# Fitting a nanobody to a DUF3343 protein

How does a binder grip a surface where glutamates and lysines lie among hydrophobic side chains? Burying a nonpolar group can pay, but burying a charge without a partner is costly. This site belongs to a DUF3343 domain-containing protein from Actinomycetota, and the binder is a nanobody. Nothing here is assayed: all structures and effects on binding are model predictions.

Target sequence, possibly a single domain: MLFKSGWRNQQTKENLVQDYSVVTFYSTHHALKAEKVLKKEVEILVVPVPRSISANCGIALKFPTSEAKKTEEILARNRVAFEGIFPWPNG

Starting nanobody: QVQLVESGGGLVRTGGSLRLSCAASGSISRKLRFKWYRQAPGLQREWIATINSFGRTQYASSVEGRFTGSRENEETVYLYLNNLEPEDTAVYYCEVNPVFEPESYWGQGTQVTVSS

This is the structural model for those sequences.
């Protein structure tokens, strides 16, 4: 990703841009509706819920952490309930 | 593979403006995230802007308000450098990353020199 380890000292904004989060849902229906409304405006990927995260539905949406506010706004605007937003596990 | 062509650097006086461009090819079917970095002599490379695949932007505090990134299309972005100061003198680099993929591709850089 980066050329050199020196990039780490600038990581606050860079980490927000490159770090990912995952949103979990109460059911597959919620997840699929969320995916439909989010994919038009947010970079998202359908993923299995990571083993470190407890969720009622086995699928979740991965998205850049910098887009979390936008993601929540879109879900609220479309009346799609979500269970929680968590950091995507590194590694 | 993705190839990058950077352009738009040059010599400009304090207070001047430049437009940098970065054009990617070879990734027509993939969504691309672009980042701009700069490196002044003797310093570490600094992230300055990100332009995501939908065209939303983020900026480092050192350039926010003076630099503007924009997305022309799926493969081309610009960085508008306004109110340039001598400390903005650096080689400017474009990085492109297909979204959710680990690969990154880099240009050779374009020199920006700001004279007083």
């Amino acid at each position: 990703m980066l050329f050199k380890s020196g990039w780490r000292n600038q990581q606050t904004k860079e980490n927000l841009v490159q770090d990912y989060s995952v949103v979990t849902f109460y059911s597959t229906h919620h997840a699929l509706k969320a995916e439909k409304v989010l994919k038009k405006e947010v970079e998202i990927l359908v993923v299995p819920v990571p083993r470190s995260i407890s969720a009622n539905c086995g699928i979740a949406l991965k998205f850049p952490t910098s887009e979390a506010k936008k993601t929540e706004e879109i879900l609220a605007r479309n009346r799609v309930a979500f269970e929680g937003i968590f950091p995507w596990p590194n590694g | 593979q993705v190839q990058l062509v950077e352009s738009g650097g040059g010599l400009v006086r304090t207070g001047g403006s430049l437009r940098l461009s970065c054009a990617a090819s070879g990734s027509i079917s993939r969504k691309l995230r672009f980042k701009w970095y700069r490196q002044a002599p003797g310093l570490q490379r600094e992230w300055i802007a990100t332009i995501n695949s939908f065209g939303r932007t983020q900026y480092a505090s050192s350039v926010e308000g003076r630099f503007t990134g924009s997305r022309e299309n799926e493969e081309t972005v610009y960085l508008y450098l306004n109110n340039l100061e001598p400390e903005d003198t650096a080689v400017y680099y474009c990085e492109v990353n297909p979204v959710f993929e680990p690969e990154s591709y880099w240009g050779q850089g374009t020199q920006v020199t700001v004279s007083s």

Numbering runs sequentially along each chain, without an antibody scheme. Each candidate is made from, and compared with, the incumbent, the best design so far.

## 1. Position 100

Problem: What does histidine in place of Phe100 do in the binder's CDR3?

Solution: Predicted affinity decreases, and the starting design stays. Phenylalanine rests against target Tyr20, Glu43, Ile44, Leu45 and Lys62. Histidine keeps most of this packing and adds backbone-mediated hydrogen bonds with Tyr20 and Glu43. The nanobody shifts, gaining bonds elsewhere but losing those of its Arg33 with target Tyr20, along with Trp47's contact with target Glu14. New hydrogen bonds may not repay a less hydrophobic ring.

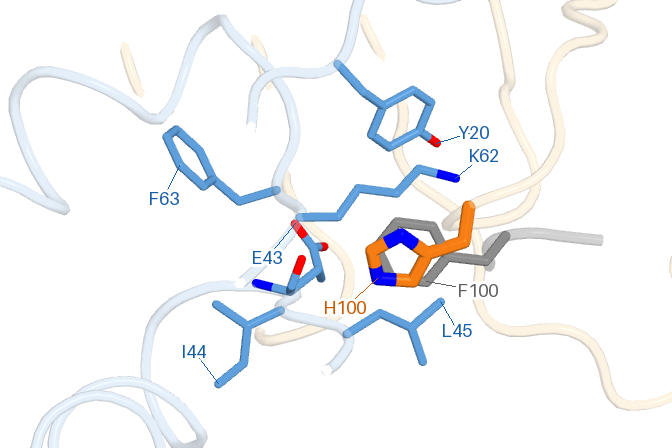
Histidine in place of Phe100 near target Tyr20, Glu43 and Leu45, with the old side chain gray, the new orange and target residues blue. The close-ups each come from a single predicted structure, whose polar contacts are dashed; the text goes by what most predictions agree on, which may be fewer bonds.

## 2. Position 104

Problem: How does arginine in place of Ser104, in CDR3, fare?

Solution: It is predicted to be neutral and is not kept. The pose moves, but neither side chain holds a lasting contact with the target.

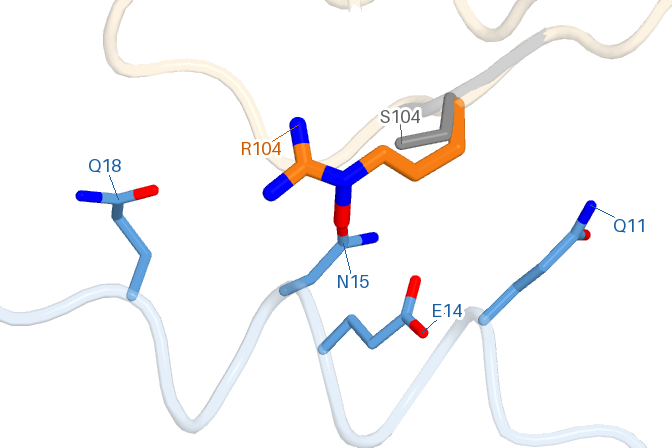
Arginine in place of Ser104 near target Glu14 and Gln18, with the old binder overlaid on the new pose.

## 3. Position 52

Problem: What follows from lysine in place of Asn52 in CDR2?

Solution: Predicted affinity is far lower, so the incumbent stands. Asparagine lies against target Glu43, whereas the lysine variant cannot be placed reliably. Opposite charges attract, but lysine may be too long for this spot.

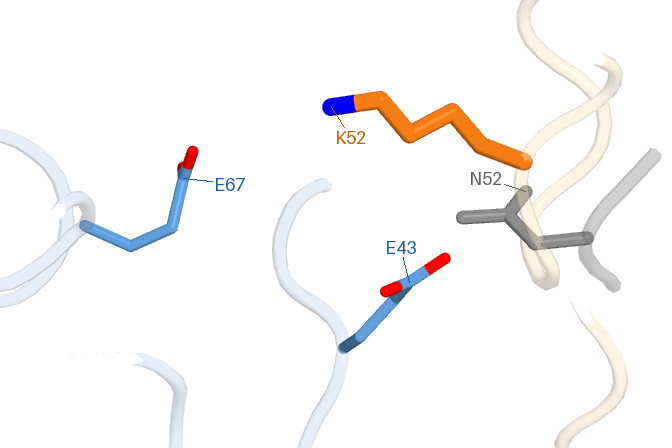
Lysine in place of Asn52 beside target Glu43 and Glu67.

## 4. Positions 97 and 100

Problem: What happens in CDR3 with isoleucine in place of Asn97 and histidine in place of Phe100?

Solution: Predicted affinity increases, and this candidate becomes the incumbent. Asn97 has no stable partner, while isoleucine meets target Gln18. His100 repeats its contacts from candidate 1. In the shifted pose, binder Arg33 leaves target Tyr20 for Glu43, Pro64 and Ser66. Adding Ile97 turns the histidine variant from a loss into a gain, perhaps by reseating the loops, but Ile97 is never tried alone.

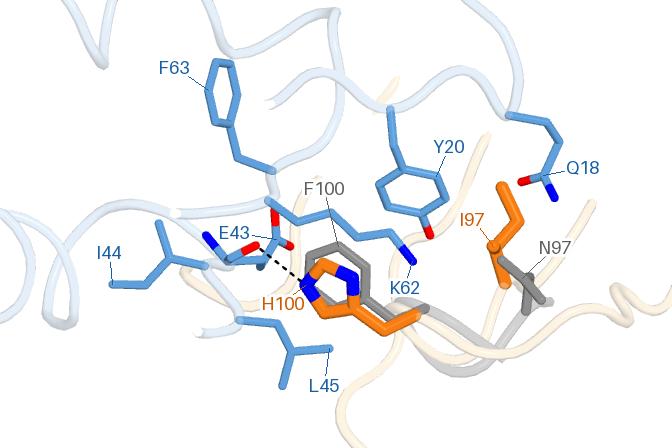
Isoleucine in place of Asn97 and histidine in place of Phe100, with target Gln18, Tyr20 and Glu43.

## 5. Position 54

Problem: What is the effect of leucine in place of Phe54 in CDR2?

Solution: It is computed to be strongly unfavorable and is dropped. Phenylalanine covers the target loop from Lys40 to Glu43. Leucine misses Lys40, and binder Arg33 loses its new contacts as the pose changes. Hydrophobicity alone seems insufficient without the ring's broad face.

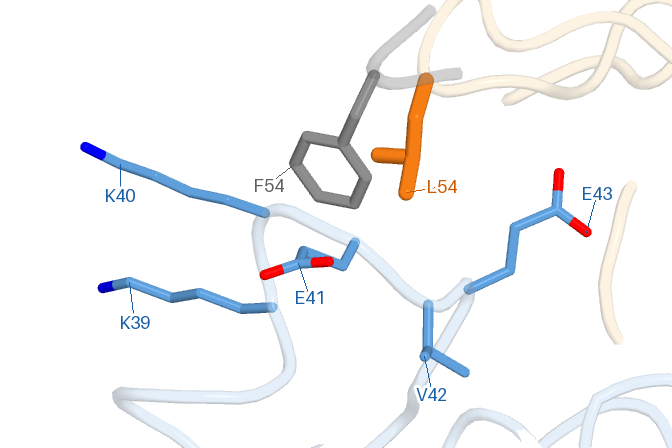
Leucine in place of Phe54 along target Lys39 to Glu43.

## 6. Position 54

Problem: And tyrosine in place of Phe54?

Solution: The substitution is predicted to be severely damaging, and phenylalanine stays. No dependable binding arrangement emerges. Only a hydroxyl is added, so the fit against the target loop may leave it neither room nor a partner.

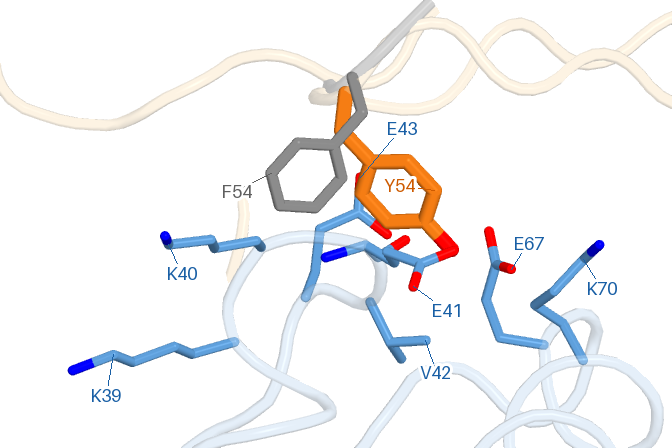
Tyrosine in place of Phe54, overlaid on the earlier pose near target Lys40, Glu41 and Val42.

## 7. Positions 52 and 54

Problem: How does CDR2 respond to serine in place of Asn52 with valine in place of Phe54?

Solution: Predicted affinity falls steeply, and neither is kept. The incumbent's Asn52 touches target Glu43 and hydrogen-bonds to Glu67, while Phe54 covers the adjoining loop. The shorter replacements probably cannot reach as far, but the complex is uncertain and the blame cannot be divided.

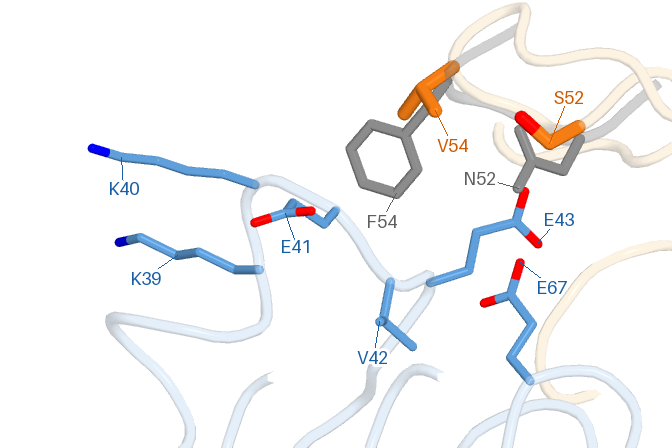
Serine in place of Asn52 and valine in place of Phe54, near target Lys40, Glu43 and Glu67.

## 8. Position 104

Problem: What does arginine in place of Ser104 do alongside Ile97 and His100?

Solution: Predicted affinity is about the same, so serine remains. Arginine forms a salt bridge with target Asp19 where serine has no partner, but binder Ile97 slips off target Gln18. The two changes may cancel, or an exposed ion pair may be worth little.

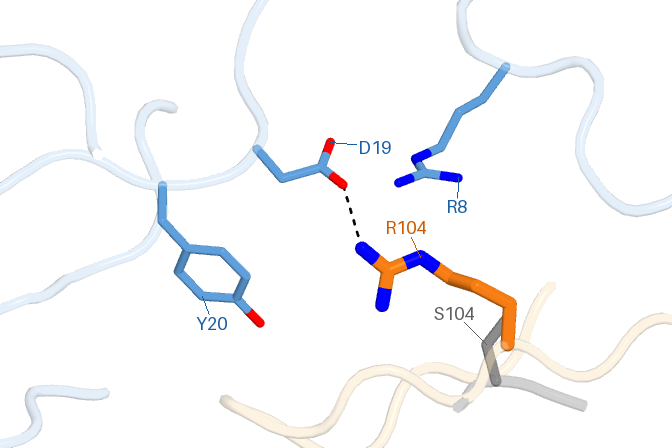
Arginine in place of Ser104 near target Arg8, Asp19 and Tyr20.

## 9. Position 56

Problem: What comes of serine in place of Arg56 in CDR2?

Solution: It is predicted to be highly deleterious and is discarded. Arginine hydrogen-bonds to the backbone of target Glu41, pairs with Glu67 and lies along Lys70. With serine, the docking becomes uncertain. These interactions apparently outweigh any repulsion from Lys70.

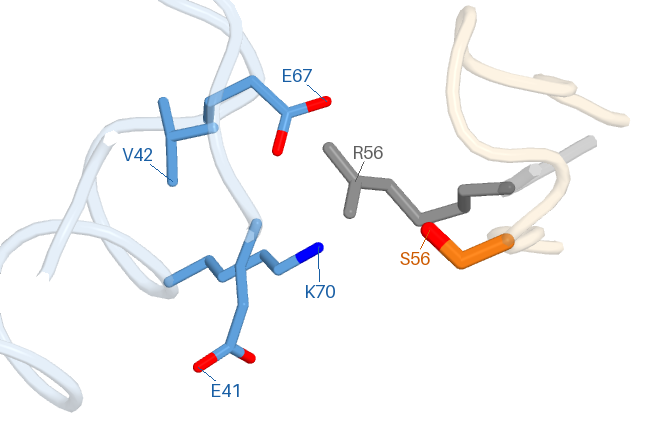
Serine in place of Arg56 near target Glu41, Glu67 and Lys70.

## 10. Positions 33 and 56

Problem: What about aspartate in place of Arg33, in CDR1, together with serine in place of Arg56?

Solution: Predicted affinity is much lower; both arginines stay. Arg33 forms salt bridges with target Glu43 and Glu67, which aspartate would be expected to repel. No trustworthy pose results, but Ser56 alone does that too, so aspartate's share is unknown.

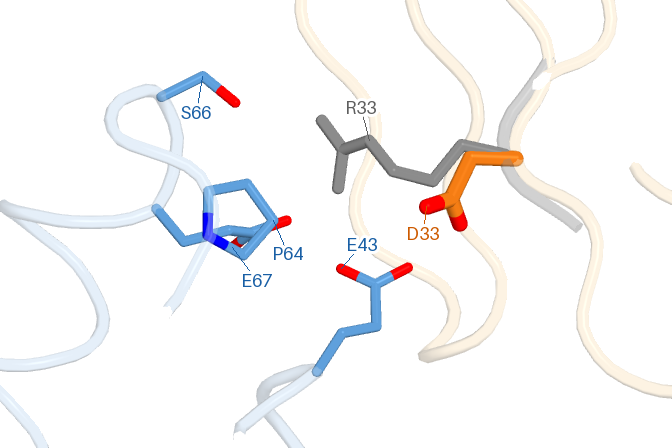
Aspartate in place of Arg33, overlaid on the earlier pose near target Glu43 and Glu67.

## 11. Position 98

Problem: How does isoleucine in place of Pro98, in CDR3, compare?

Solution: It is predicted to be advantageous and joins Ile97 and His100 in the new incumbent. Proline makes no persistent contact, and isoleucine only grazes target Tyr20, too little to explain the gain. Removing proline's backbone constraint may let the loop settle differently, consistent with a shift in pose.

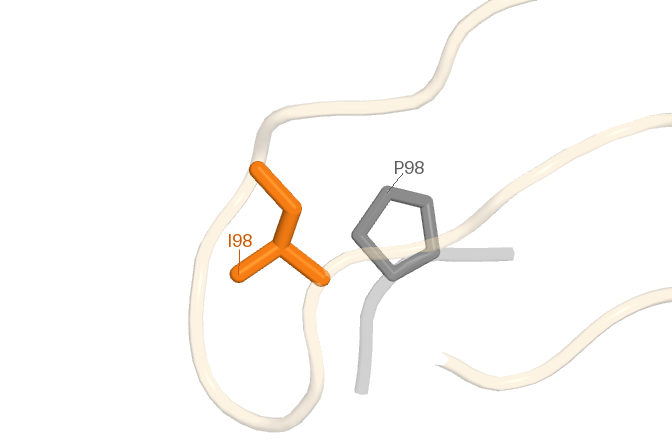
Isoleucine in place of Pro98, with no target residue near enough to draw.

## 12. Positions 98 and 99

Problem: What do phenylalanine in place of Ile98 and aspartate in place of Val99 do to CDR3?

Solution: The pair is computed to be very unfavorable and is set aside. The binding geometry is left unresolved. Valine sits against target Glu43, where aspartate would bring like charges together. The bulkier ring could also disturb the loop, and neither substitution is isolated.

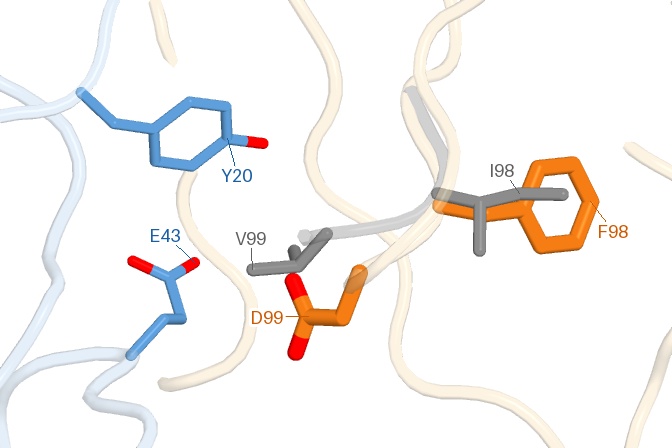
Phenylalanine in place of Ile98 and aspartate in place of Val99, overlaid on the earlier pose near target Tyr20 and Glu43.

## 13. Position 104

Problem: With Ile98 present, what does arginine in place of Ser104 do?

Solution: It is predicted to be tolerated, without benefit, and is not adopted. The pose shifts, yet arginine, like serine, finds no steady partner. The Asp19 salt bridge of candidate 8 does not recur.

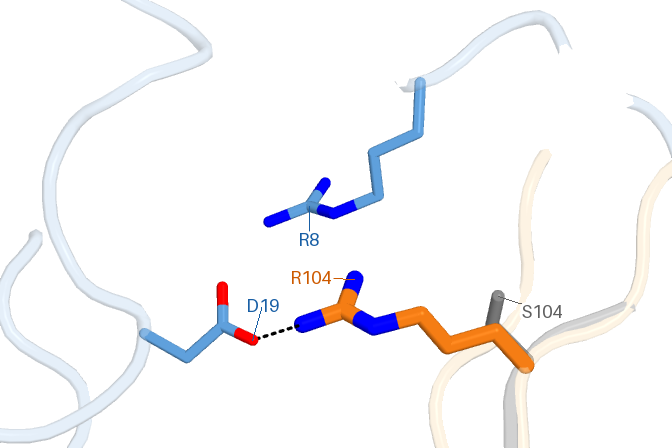
Arginine in place of Ser104 near target Arg8 and Asp19, with the old binder overlaid on the new pose.

## 14. Position 57

Problem: What results from isoleucine in place of Thr57 in CDR2?

Solution: Predicted affinity is essentially unchanged, and threonine stays. Neither residue engages the target consistently, which probably explains why swapping a hydroxyl for hydrocarbon matters so little.

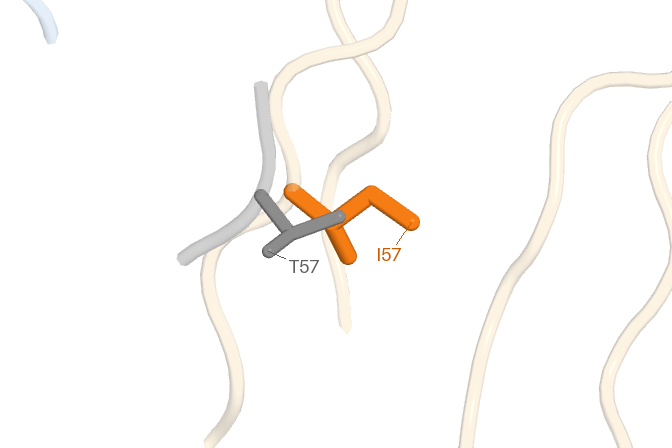
Isoleucine in place of Thr57, with no target residue close enough to show.

## 15. Position 33

Problem: How does proline in place of Arg33 affect CDR1?

Solution: It is predicted to be severely deleterious, leaving the incumbent in place. Besides its salt bridges, arginine hydrogen-bonds to target Gln18 and Ser66 and leans on Pro64. Proline offers neither charge nor hydrogen-bond donors, a likely reason that no convincing complex forms.

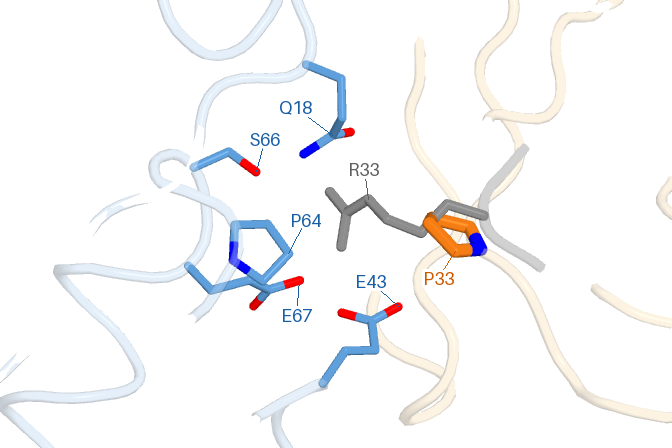
Proline in place of Arg33, overlaid on the earlier pose near target Gln18, Glu43, Ser66 and Glu67.

## 16. Position 99

Problem: What does asparagine in place of Val99 bring to CDR3?

Solution: Predicted affinity decreases sharply, so valine is retained. Asparagine still touches target Glu43, but the binder moves. Its Asn52 and Glu101 gain hydrogen bonds, while its Arg33 loses target Ser66 and the salt bridges to Glu43 and Glu67. Nonpolar, branched valine may help hold that network in register.

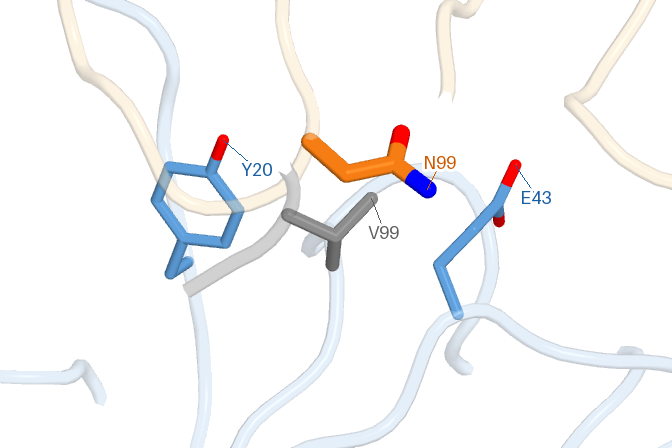
Asparagine in place of Val99 beside target Tyr20 and Glu43.

## 17. Positions 54 and 56

Problem: How does CDR2 fare with lysine in place of Phe54 and histidine in place of Arg56?

Solution: Together they are predicted to be very damaging and are rejected. Lysine bonds to the backbone of target Lys39 but gives up packing against Lys40 and Glu43. Histidine merely touches target Glu41. Both Arg56's and Arg33's salt bridges to target Glu67 disappear, and either substitution could be responsible for the decline.

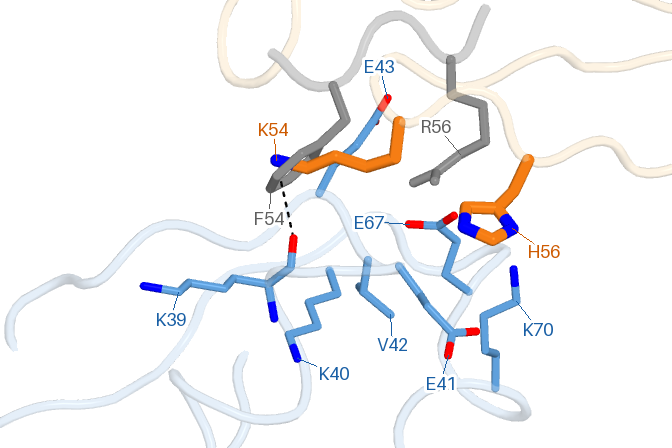
Lysine in place of Phe54 and histidine in place of Arg56, near target Lys39, Glu41 and Glu67.

## 18. Position 54

Problem: What happens with glutamate in place of Phe54?

Solution: Predicted affinity is far lower, and the incumbent holds. The variant has no well-defined position on the target. Losing the ring and bringing a carboxylate near target Glu41 and Glu43 probably both count against it.

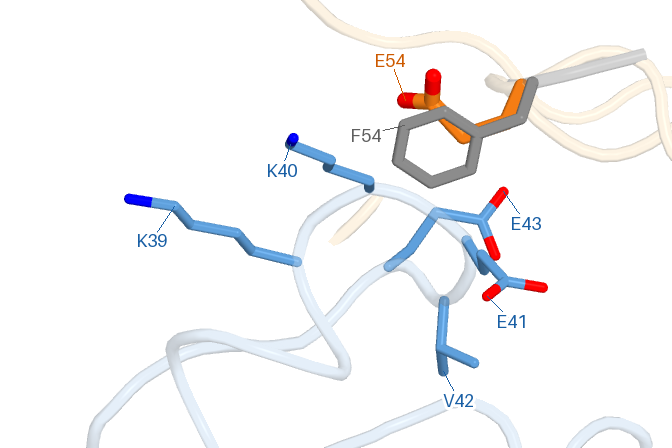
Glutamate in place of Phe54, overlaid on the earlier pose near target Lys40, Glu41 and Glu43.

## 19. Position 33

Problem: What does asparagine in place of Arg33 do?

Solution: It is computed to be strongly unfavorable, and arginine remains. Asparagine only brushes target Gln18 and Glu43, the salt bridges vanish, and binder Asn52 loses its bond to target Glu67. Polarity seems inadequate without length and positive charge.

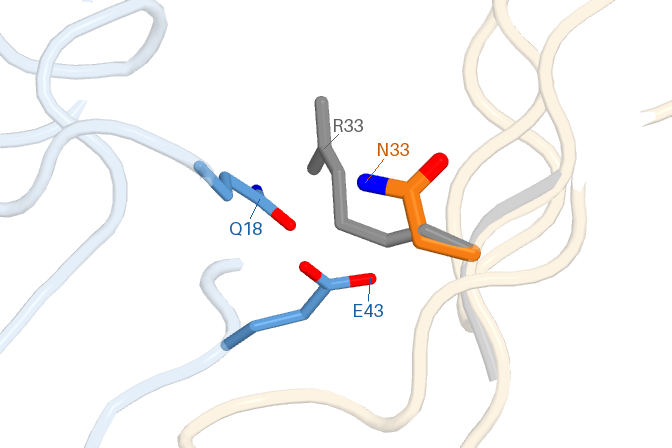
Asparagine in place of Arg33 near target Gln18 and Glu43, with the old binder overlaid on the new pose.

## What this target wants

Candidate 11, carrying Ile97, Ile98 and His100, is the best design. Its predicted affinity is far higher than the starting nanobody's, and its interface is modelled with moderate confidence.

Final nanobody: QVQLVESGGGLVRTGGSLRLSCAASGSISRKLRFKWYRQAPGLQREWIATINSFGRTQYASSVEGRFTGSRENEETVYLYLNNLEPEDTAVYYCEVIIVHEPESYWGQGTQVTVSS

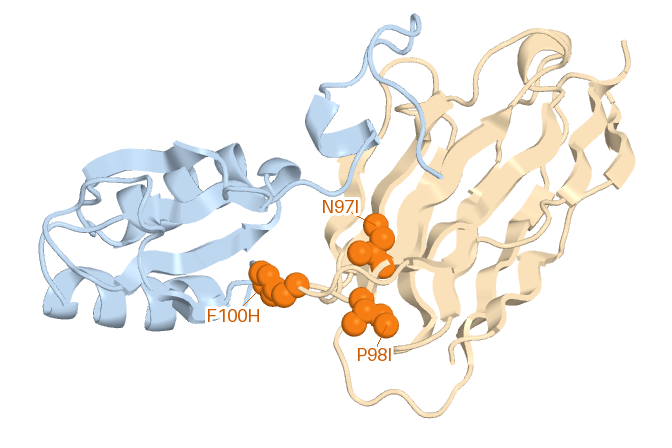
The final complex, with the target pale blue, the binder pale orange and side chains that differ from the start as orange spheres.

The predictions favor long, positive side chains at binder positions 33 and 56, where arginines converge on target Glu67 and Arg33 also pairs with Glu43. Target Glu43 is a hub, met as well by binder Asn52, Ser53, Val99 and His100. Position 54 prefers phenylalanine's unsubstituted ring over the target's Lys40 to Glu43 loop, position 52 a compact amide, and position 99 a small nonpolar group. In CDR3, the predictions favor His100 in combination with Ile97, and isoleucine over proline at 98.

They argue against shortening either arginine, replacing Phe54, putting lysine at 52 or a polar group at 99, and bringing acidic side chains toward the target's glutamates. The substitutions tried at binder positions 57 and 104 offer no predicted gain.